These notes follow a nanobody, a single-domain antibody, as it was mutated against a two-component response regulator from Enterobacteriaceae. Response regulators are the output halves of bacterial signalling pairs.

Target sequence: MTAPLTLLIVEDETPLAEMHAEYIRHIPGFSHILLAGNLAQARMMIERFKPGLILLDNYLPDGRGINLLHELVQAHYPGDVVFTTAGQRYGNGV
Starting nanobody: QVQLQESGGGLVQAGGSLKLSCTASGLTSRIDMMGWFRQIARKKREFVASIYALDGVTNYLDSVKGRFIISRDDAKNTLYLQMNSLKPEDTAVYYCAAAKYARLDLTASTVHYWGQGTQVTVSS

This is the structural model for those sequences.
């Protein structure tokens, strides 16, 4: 039997994070959904729970998501990372 | 839909023990985190303890650590809080809480389902 995937969503805006989570929980194969509001929380949750899939926003209160991706690549982390585009772009978002 | 019902509150002398129960019904949704909060009169609800569904790891408010034990019985869909060495400052309404998604910490703002509360009174 295939083990269920654990998803981590890294997003500082709680309503947006829960919107992503609610959409994904209806997809077969995801049994547990973890939420982190910043990179520090994300790093601790990754170490503890070893999520198979990470949805990662690039703009977080304590830094950029690309820096976390670099750390995971150098550590040969076996989980997948998918970047999300956070929020509404208003003339100068990225 | 998801409903949480607490029981086991009451009056107890300082140094005594109580065991709270929280029975969940309508569990058609996945719940990744459960816990207990308490509310002392005229204050905000205070985190007491939590447990993760994924790995069973627990967290406690510092002032109750070593005295309170959170646990689950999955067959009964029941969450427990064993409260030992009770002090008058533990007097509060205790609430069962559940969150659909796990976070590093369980906070009142991220709880999705609350019980109705059960009164615990510790006399000096």
């Amino acid at each position: 039997m295939t083990a269920p995937l654990t998803l981590l969503i890294v997003e500082d805006e709680t309503p947006l994070a829960e919107m992503h989570a609610e959409y994904i929980r209806h997809i077969p194969g995801f049994s547990h959904i973890l939420l982190a509001g910043n990179l520090a929380q994300a790093r601790m949750m990754i170490e503890r729970f070893k999520p198979g899939l990470i949805l990662l926003d690039n703009y977080l209160p304590d830094g950029r998501g690309i820096n976390l991706l670099h750390e995971l690549v150098q550590a040969h982390y076996p989980g997948d990372v998918v970047f999300t585009t956070a929020g509404q772009r208003y003339g100068n978002g990225v | 839909q998801v409903q949480l019902q607490e029981s086991g509150g009451g009056l107890v002398q300082a140094g005594g023990s109580l065991k709270l129960s929280c029975t969940a019904s309508g569990l058609t949704s996945r719940i990744d985190m459960m816990g207990w909060f308490r509310q002392i009169a005229r204050k905000k609800r205070e985190f007491v303890a939590s447990i993760y569904a994924l790995d069973g790891v627990t967290n406690y408010l510092d002032s109750v650590k070593g005295r309170f034990i959170i646990s689950r019985d999955d067959a009964k869909n029941t969450l427990y809080l064993q409260m030992n060495s009770l002090k008058p400052e533990d007097t509060a309404v205790y609430y069962c809480a559940a969150a659909k998604y796990a976070r590093l910490d369980l906070t009142a703002s991220t709880v999705h389902y609350w019980g109705q509360g059960t009164q615990v009174t510790v006399s000096s």

Residues are numbered sequentially along each chain as shown, not by an antibody scheme. Structures and binding outcomes alike were computed; nothing here was measured in a laboratory.

In the starting model, all three binder loops touched the target. CDR3 did most of the work. Binder Y101 lay against target residues E18, A21, R25, I33 and L35 and hydrogen-bonded to E22, while the backbone of A102 paired with the backbones of I33 and L35 on a target strand. Around them, K100 formed a salt bridge with E22, R103 formed one with E18, H112 hydrogen-bonded to E18, and L104 sat on Q41, M44 and M45. CDR2 covered a helix end through Y52, L54, D55 and V57, near R48 and F49. CDR1 contributed R30, close to R25 and S31, and D32, bonded to H32 and I33.

Each mutant below was built on the best design so far, called the parent. Try to guess each result before reading it.

## Mutant 1: D32Y/Y101T

In CDR1, D32Y replaced an acid that hydrogen-bonded to target H32 and to the backbone of I33. In CDR3, Y101T replaced the tyrosine at the centre of the interface with a small polar residue. The complex between the target and the D32Y/Y101T variant was predicted to bind far less tightly than the parent, which was kept. Neither new side chain could be placed reliably, so the contacts are uncertain. Threonine probably could not fill the space of an aromatic ring, but the two mutations were not separated.

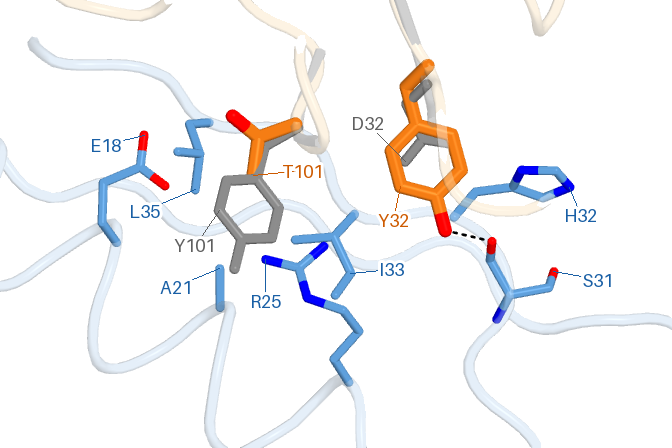
Close-up of D32Y and Y101T, with old side chains in gray, new ones in orange, and target residues E18, A21, R25, S31, H32, I33 and L35 in blue. Here and below, any dashes link polar atoms that lie close in one sampled model; the text follows the consensus of the predictions, so the two can differ.

## Mutant 2: S29I/R103I

S29 in CDR1 made only marginal contact with target R25. R103 in CDR3 paired with E18 and rested on L35. Both became isoleucine. With S29I/R103I installed, the binder was predicted to prove inferior to the parent, which stayed in place. I103 still touched L35, but the salt bridge with E18 was gone, as expected for an uncharged side chain. A new backbone hydrogen bond from K100 to R25 and a contact between A102 and L34 evidently did not compensate.

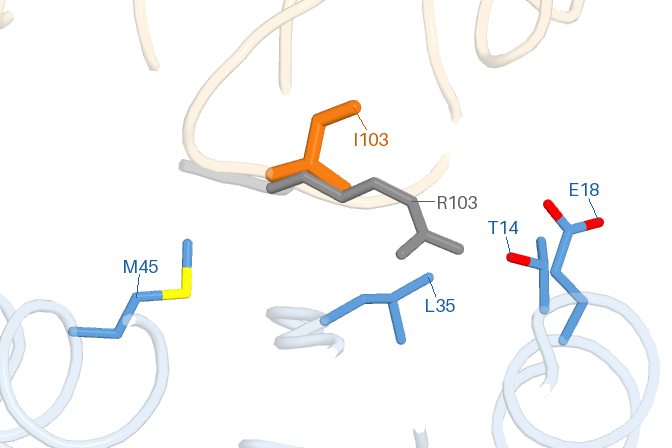
Close-up of R103I, with target residues T14, E18, L35 and M45.

## Mutant 3: Y52F

Y52 in CDR2 lay against target R48 and F49. Y52F removed only its hydroxyl group. The Y52F variant was predicted to keep roughly the affinity of the parent, and the mutation was not carried forward. F52 touched the same two residues. The ring apparently supplied the contact, with little need for the hydroxyl.

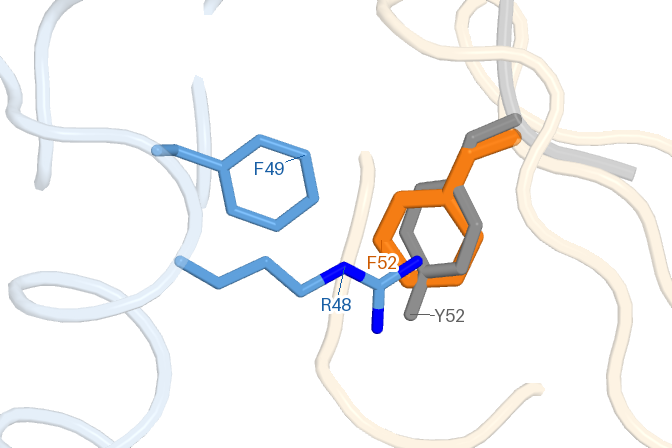
Close-up of Y52F, with target residues R48 and F49.

## Mutant 4: Y101I/L104I

This mutant returned to Y101, with its broad contacts and its hydrogen bond to E22, and also changed L104, which sat on Q41, M44 and M45. Both became isoleucine. The binder with Y101I/L104I was expected to bind the target far less avidly than the parent, so the parent stood. The model gave no trustworthy placement for either side chain. Isoleucine is greasy but not aromatic, which may have mattered at 101; the share due to L104I is unknown.

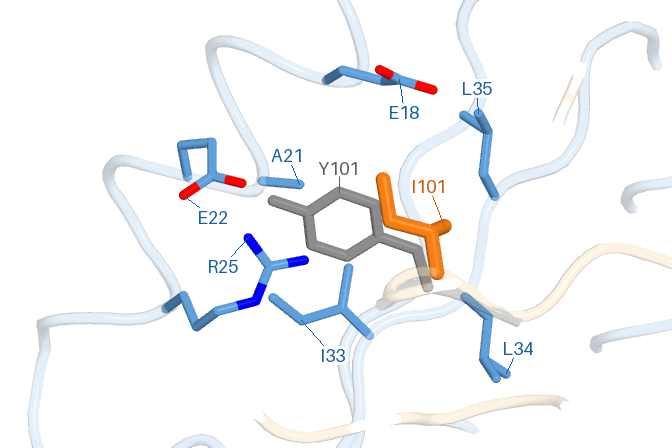
Close-up of Y101I, with target residues E18, A21, E22, R25, I33, L34 and L35.

## Mutant 5: D55Q/Y101F

D55 in CDR2 formed a salt bridge with target R48 and touched F49. D55Q exchanged its charge for a neutral amide, while Y101F kept the ring at 101 and dropped the hydroxyl. Together, D55Q/Y101F were predicted to strengthen binding to the target, and this mutant became the parent. Q55 kept F49 but lost the salt bridge. F101 kept every packing contact of the tyrosine and added one with E22 in place of the hydrogen bond. The aromatic ring seems to be what position 101 needs, though the gain belongs to the pair.

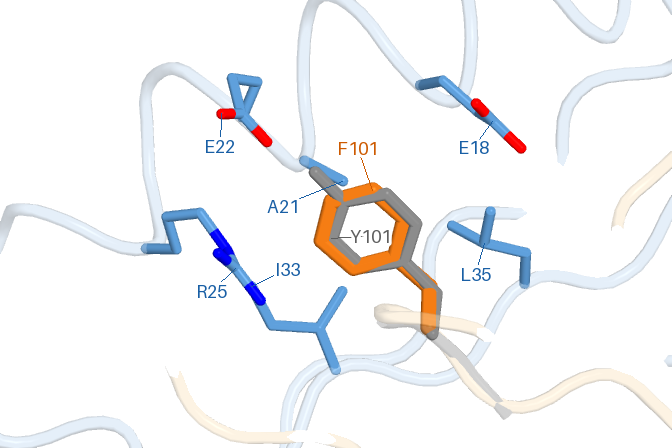
Close-up of Y101F, with target residues E18, A21, E22, R25, I33 and L35.

## Mutant 6: V57F

V57, late in CDR2, touched target R48. V57F put a larger aromatic side chain there. The complex between the target and the V57F variant was predicted to bind about as tightly as the parent, which was retained. F57 reached F49 as well as R48, as its size would allow, but the extra contact brought no clear predicted benefit.

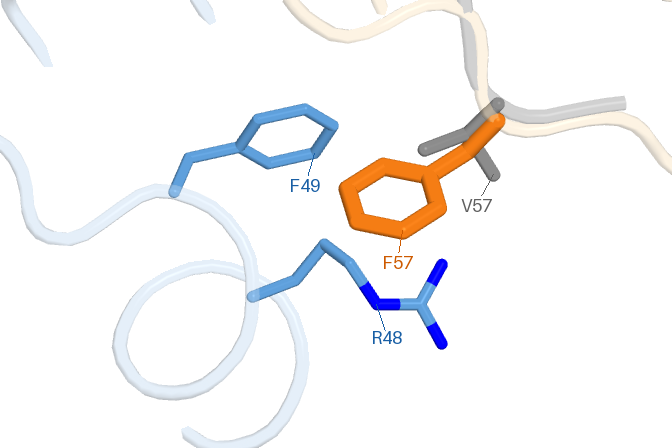
Close-up of V57F, with target residues R48 and F49.

## Mutant 7: H112F

H112, near the end of CDR3, hydrogen-bonded to target E18. H112F swapped this polar ring for a purely hydrophobic one. With H112F installed, the binder was predicted to prove far inferior to the parent, and the mutation was dropped. F112 had no stable contact with the target, and K100 no longer packed against R25. Phenylalanine's side chain cannot hydrogen-bond to E18, which is the likely source of at least part of the loss.

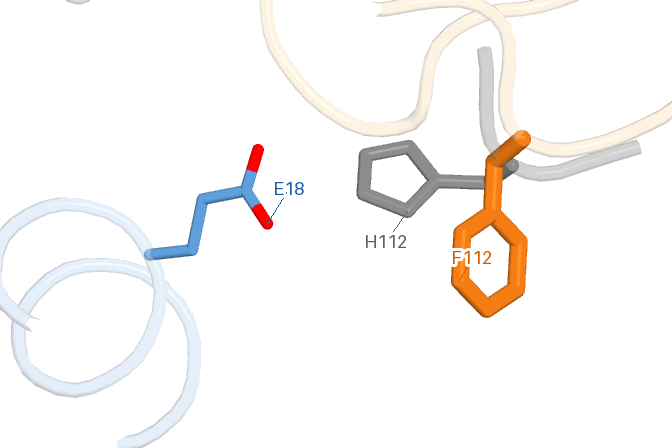
Close-up of H112F, with target residue E18.

## Mutant 8: S29K/R103F

In this parent, S29 hydrogen-bonded to target R25, and R103 still bridged to E18 and touched L35. S29K added a positive charge; R103F removed one. The S29K/R103F variant was predicted to lose affinity for the target, and the parent remained. K29 made no lasting contact, and F103 kept L35 but not E18. R30 also gave up its hydrogen bond to the backbone of S31, while some contacts appeared around R25 and L34. Lysine near R25 sets like charges together, and phenylalanine cannot pair with E18; either could have contributed.

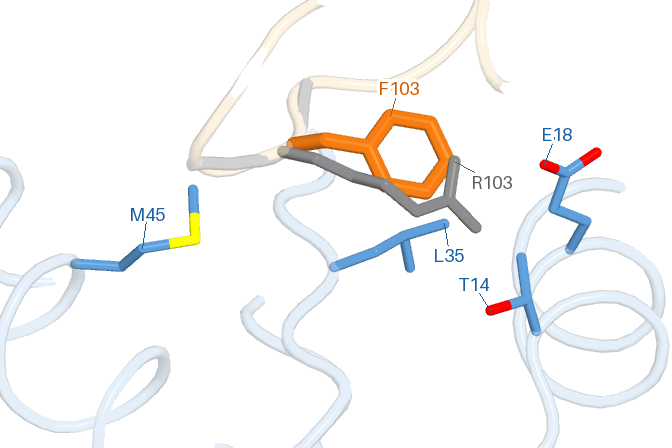
Close-up of R103F, with target residues T14, E18, L35 and M45.

## Mutant 9: S29H/F101V

S29 was changed again, losing its hydrogen bond to R25, and F101, now packed against six target residues, became the much smaller valine. The binder with S29H/F101V was expected to bind the target far less avidly than the parent, which was kept. Neither replacement had a dependable position in the model. Valine has no ring and less bulk, a plausible reason for the drop, although S29H was present too.

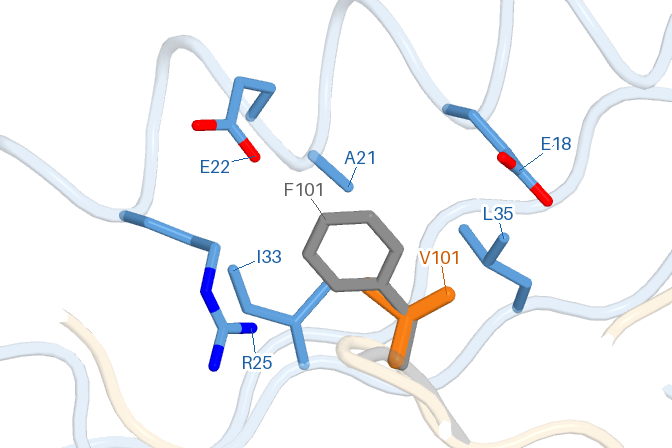
Close-up of F101V, with target residues E18, A21, E22, R25, I33 and L35.

## Mutant 10: L104K

L104 in CDR3 rested on target Q41, M44 and M45. L104K replaced this hydrophobic side chain with a charged one. L104K was predicted to weaken binding to the target, and the parent stood. K104 still touched Q41 and M44 but not M45, and S29 lost its hydrogen bond to R25. A charge is probably a poor match for the two methionines.

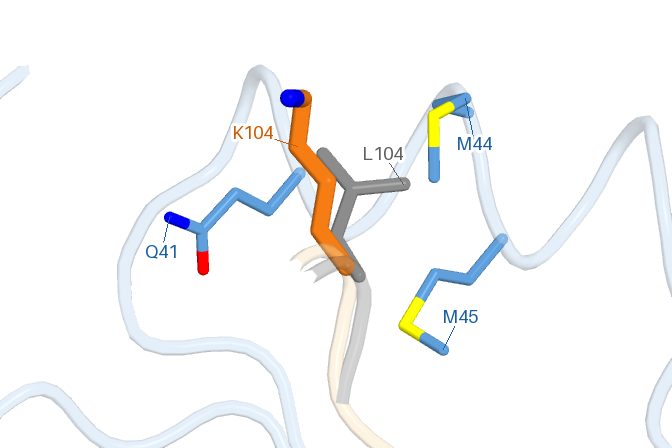
Close-up of L104K, with target residues Q41, M44 and M45.

## Mutant 11: R30V

R30 in CDR1 touched target S31 and hydrogen-bonded to its backbone, while its own backbone bonded to R25. R30V removed the positive charge. The complex between the target and the R30V variant was predicted to bind more tightly than the parent, and R30V was carried forward. The backbone bond to R25 survived, the contacts with S31 went, and binder D32 now formed a salt bridge with R25. L54 also reached T6. Removing a like charge from the neighbourhood of R25 probably helped.

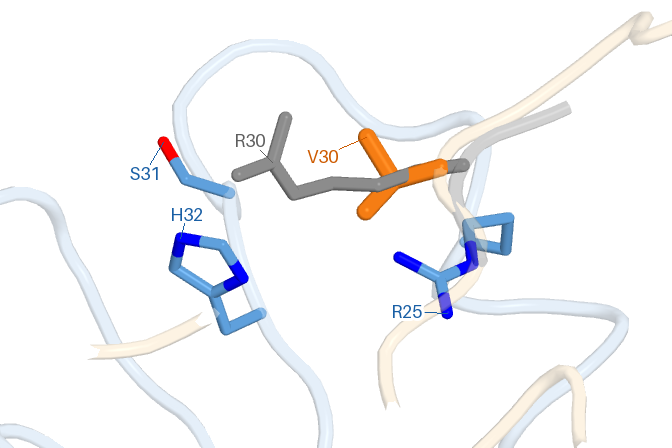
Close-up of R30V, with target residues R25, S31 and H32.

## Mutant 12: D32N/L104Q

D32 now paired with target R25 as well as bonding to H32 and the backbone of I33. D32N took away its charge, and L104Q put a polar amide over Q41, M44 and M45. With D32N/L104Q installed, the binder was predicted to prove far inferior to the parent, so neither mutation was kept. N32 retained both hydrogen bonds but not the salt bridge, and Q104 lost M45. Lost charge pairing and lost hydrophobic contact both fit the result; their shares cannot be divided.

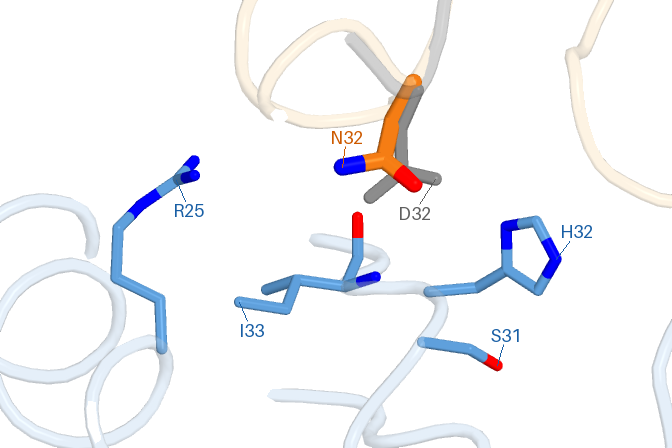
Close-up of D32N, with target residues R25, S31, H32 and I33.

## Mutant 13: M33E

M33 in CDR1 had no stable contact with the target. M33E made it acidic. The M33E variant was predicted to gain affinity for the target, and it became the parent. E33 did not touch the target either. Contacts shifted elsewhere: V30 packed on R25, L54 exchanged T6 for L34, and D105 hydrogen-bonded to Q41. These changes do not clearly explain the gain.

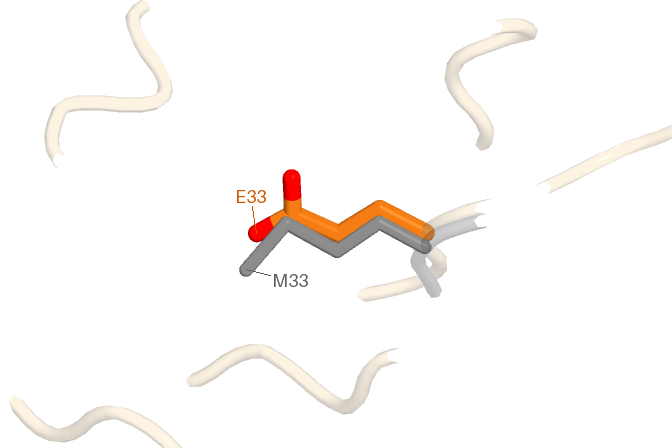
Close-up of M33E, with no target residue close enough to be drawn.

## Mutant 14: L54F/F101V

L54 in CDR2 lay against target H32, L34 and F49, and F101 still occupied the centre. L54F enlarged the first; F101V shrank the second. The binder with L54F/F101V was expected to bind the target far less avidly than the parent, which was retained. The model was unsure where either side chain went. Loss of the ring at 101 is a likely contributor, while the effect of L54F alone remains unknown.

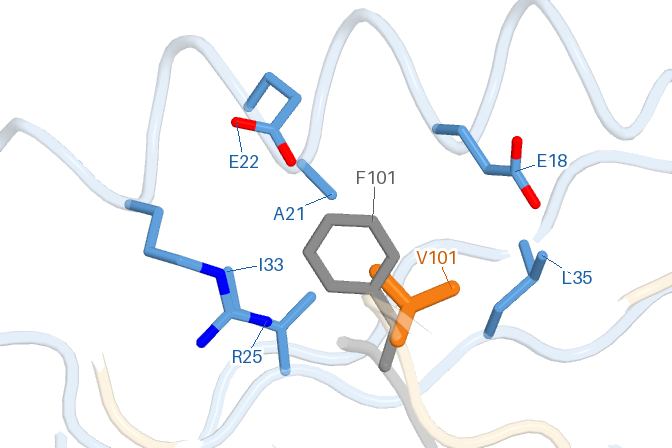
Close-up of F101V, with target residues E18, A21, E22, R25, I33 and L35.

## Mutant 15: A53L/K100N

A53 in CDR2 only grazed target H32. K100 in CDR3 formed a salt bridge with E22, and its backbone bonded to R25. A53L added bulk, and K100N removed a charge. Together, A53L/K100N were predicted to weaken binding to the target greatly, and the parent stayed. Neither side chain was placed with confidence. Asparagine is neutral and cannot form a salt bridge with E22, a probable cost, but A53L may also have done harm.

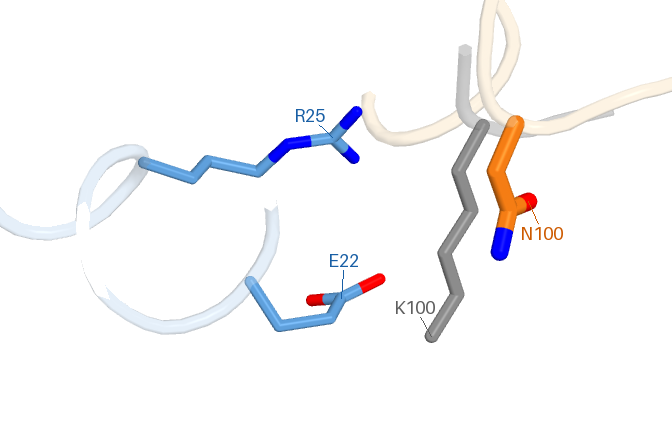
Close-up of K100N, with target residues E22 and R25.

## Mutant 16: Y52F/V57F

Two mutations seen earlier one at a time were now combined in the newer parent. Y52 touched target F49, and V57 touched R48 and F49. The complex between the target and the Y52F/V57F variant was predicted to bind more tightly than the parent, and both mutations were carried forward. F52 now packed on L34, M45 and F49, while F57 kept its two contacts. The wider hydrophobic contact at 52 may account for the gain, though the pair was not taken apart in this parent.

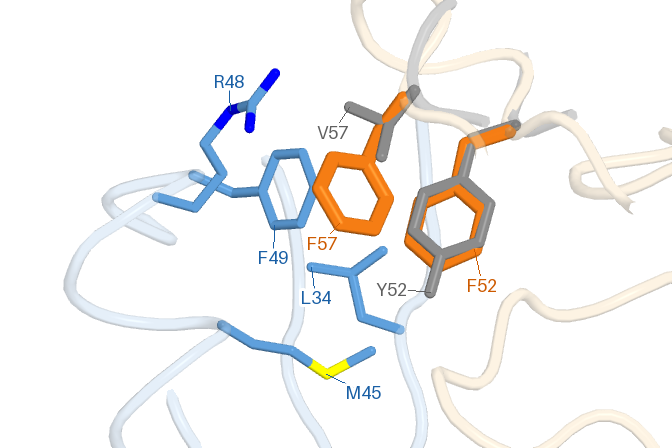
Close-up of Y52F and V57F, with target residues L34, M45, R48 and F49.

## Mutant 17: F52L

F52L kept position 52 hydrophobic but removed the ring that lay against target L34, M45 and F49. With F52L installed, the binder was predicted to prove far inferior to the parent, which was kept. L52 touched only F49, and L104 lost Q41, although D105 packed on it. Leucine is smaller and not aromatic, and probably could not cover the same patch.

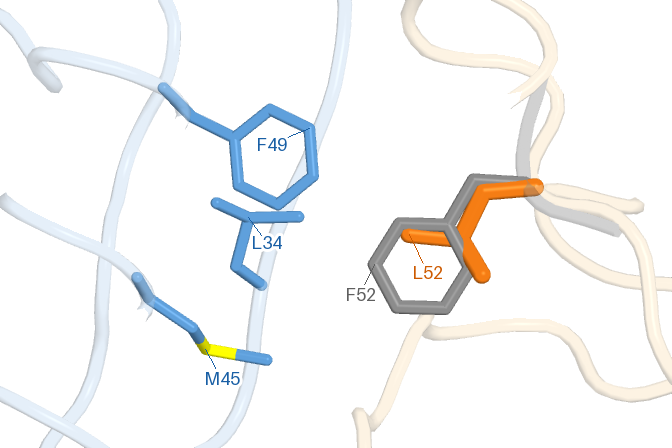
Close-up of F52L, with target residues L34, M45 and F49.

## Mutant 18: A102W

A102 in CDR3 paired through its backbone with target I33 and L35. A102W put the largest natural side chain in place of a very small one. The A102W variant was predicted to lose a great deal of affinity for the target, and the mutation was discarded. The backbone pairing survived, and W102 even gained L34, M45 and F49. Yet D32 lost its salt bridge with R25, F52 lost M45, and L54 lost L34. The bulk probably displaced neighbours that had been well settled.

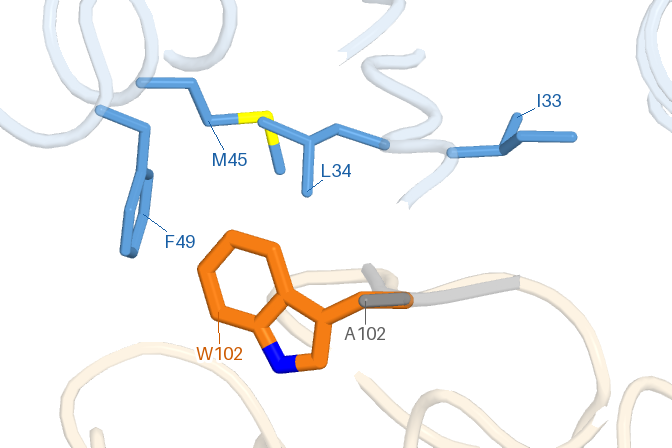
Close-up of A102W, with target residues I33, L34, M45 and F49.

## Mutant 19: K100R/T110V

K100 bridged to target E22 and bonded through its backbone to R25, and T110 in CDR3 made slight contact with T14 and E18. K100R kept the positive charge; T110V replaced a polar side chain with a hydrophobic one. The binder with K100R/T110V was expected to bind the target less avidly than the parent, so the parent stood. R100 preserved both bonds and V110 changed little, but V30 no longer packed on R25. The contacts explain the loss only weakly.

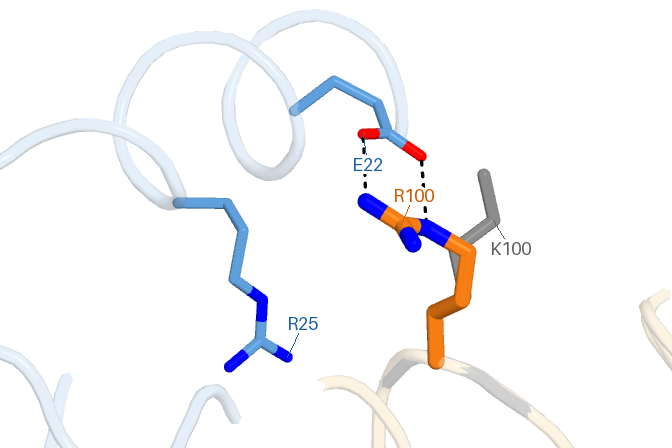
Close-up of K100R, with target residues E22 and R25.

## The final design

The last parent, carrying R30V, M33E, Y52F, D55Q, V57F and Y101F, was the best design overall, and was predicted to bind far better than the start.

Final nanobody: QVQLQESGGGLVQAGGSLKLSCTASGLTSVIDEMGWFRQIARKKREFVASIFALQGFTNYLDSVKGRFIISRDDAKNTLYLQMNSLKPEDTAVYYCAAAKFARLDLTASTVHYWGQGTQVTVSS

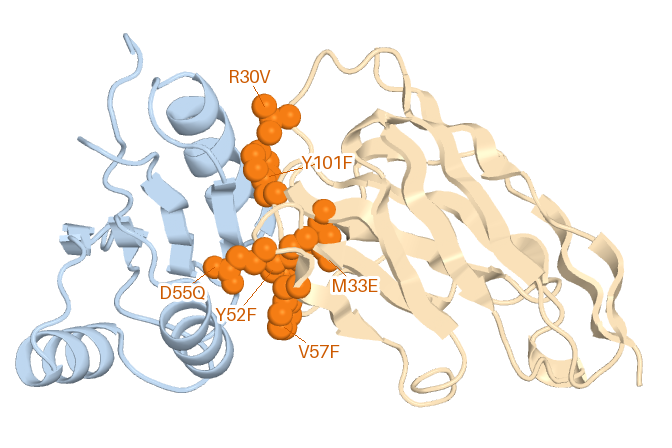
The whole final complex, with the target in pale blue, the binder in pale orange, and the side chains that differ from the start as orange spheres.

## What this target wants from a binder

The predictions favor a binder with CDR3 at its centre. Position 101 should carry an aromatic ring against E18, A21, E22, R25, I33 and L35: phenylalanine appeared in a better design, while threonine, isoleucine and valine each appeared in far worse ones, always beside a second mutation. Position 102 should stay small, since its backbone pairs with I33 and L35 and tryptophan alone was costly. Position 104 favors leucine over the methionines; lysine alone was worse, and isoleucine and glutamine fell in poor pairs.

Charge matters around this core. Lysine at 100 suits E22, and H112 suits E18. Arginine at 103 also looks worth keeping, with some doubt: both replacements came with changes at S29, and the final model shows it touching L35 without the bridge to E18. Near R25, the predictions favor an acid at 32 and no positive charge at 30, although D32 was only ever changed alongside another residue.

In CDR2, phenylalanine at 52 and 57 suits the patch formed by L34, M45, R48 and F49. Each was neutral alone in an earlier parent, and they helped as a pair later; leucine at 52 was far worse. The salt bridge from D55 to R48 proved dispensable in the company of Y101F. Glutamate at 33 was favored without touching the target, a reminder that contacts do not explain everything.

What to avoid, then, is losing the ring at 101 or 52, crowding position 102, placing polar or charged groups over the methionines, and adding positive charge beside R25.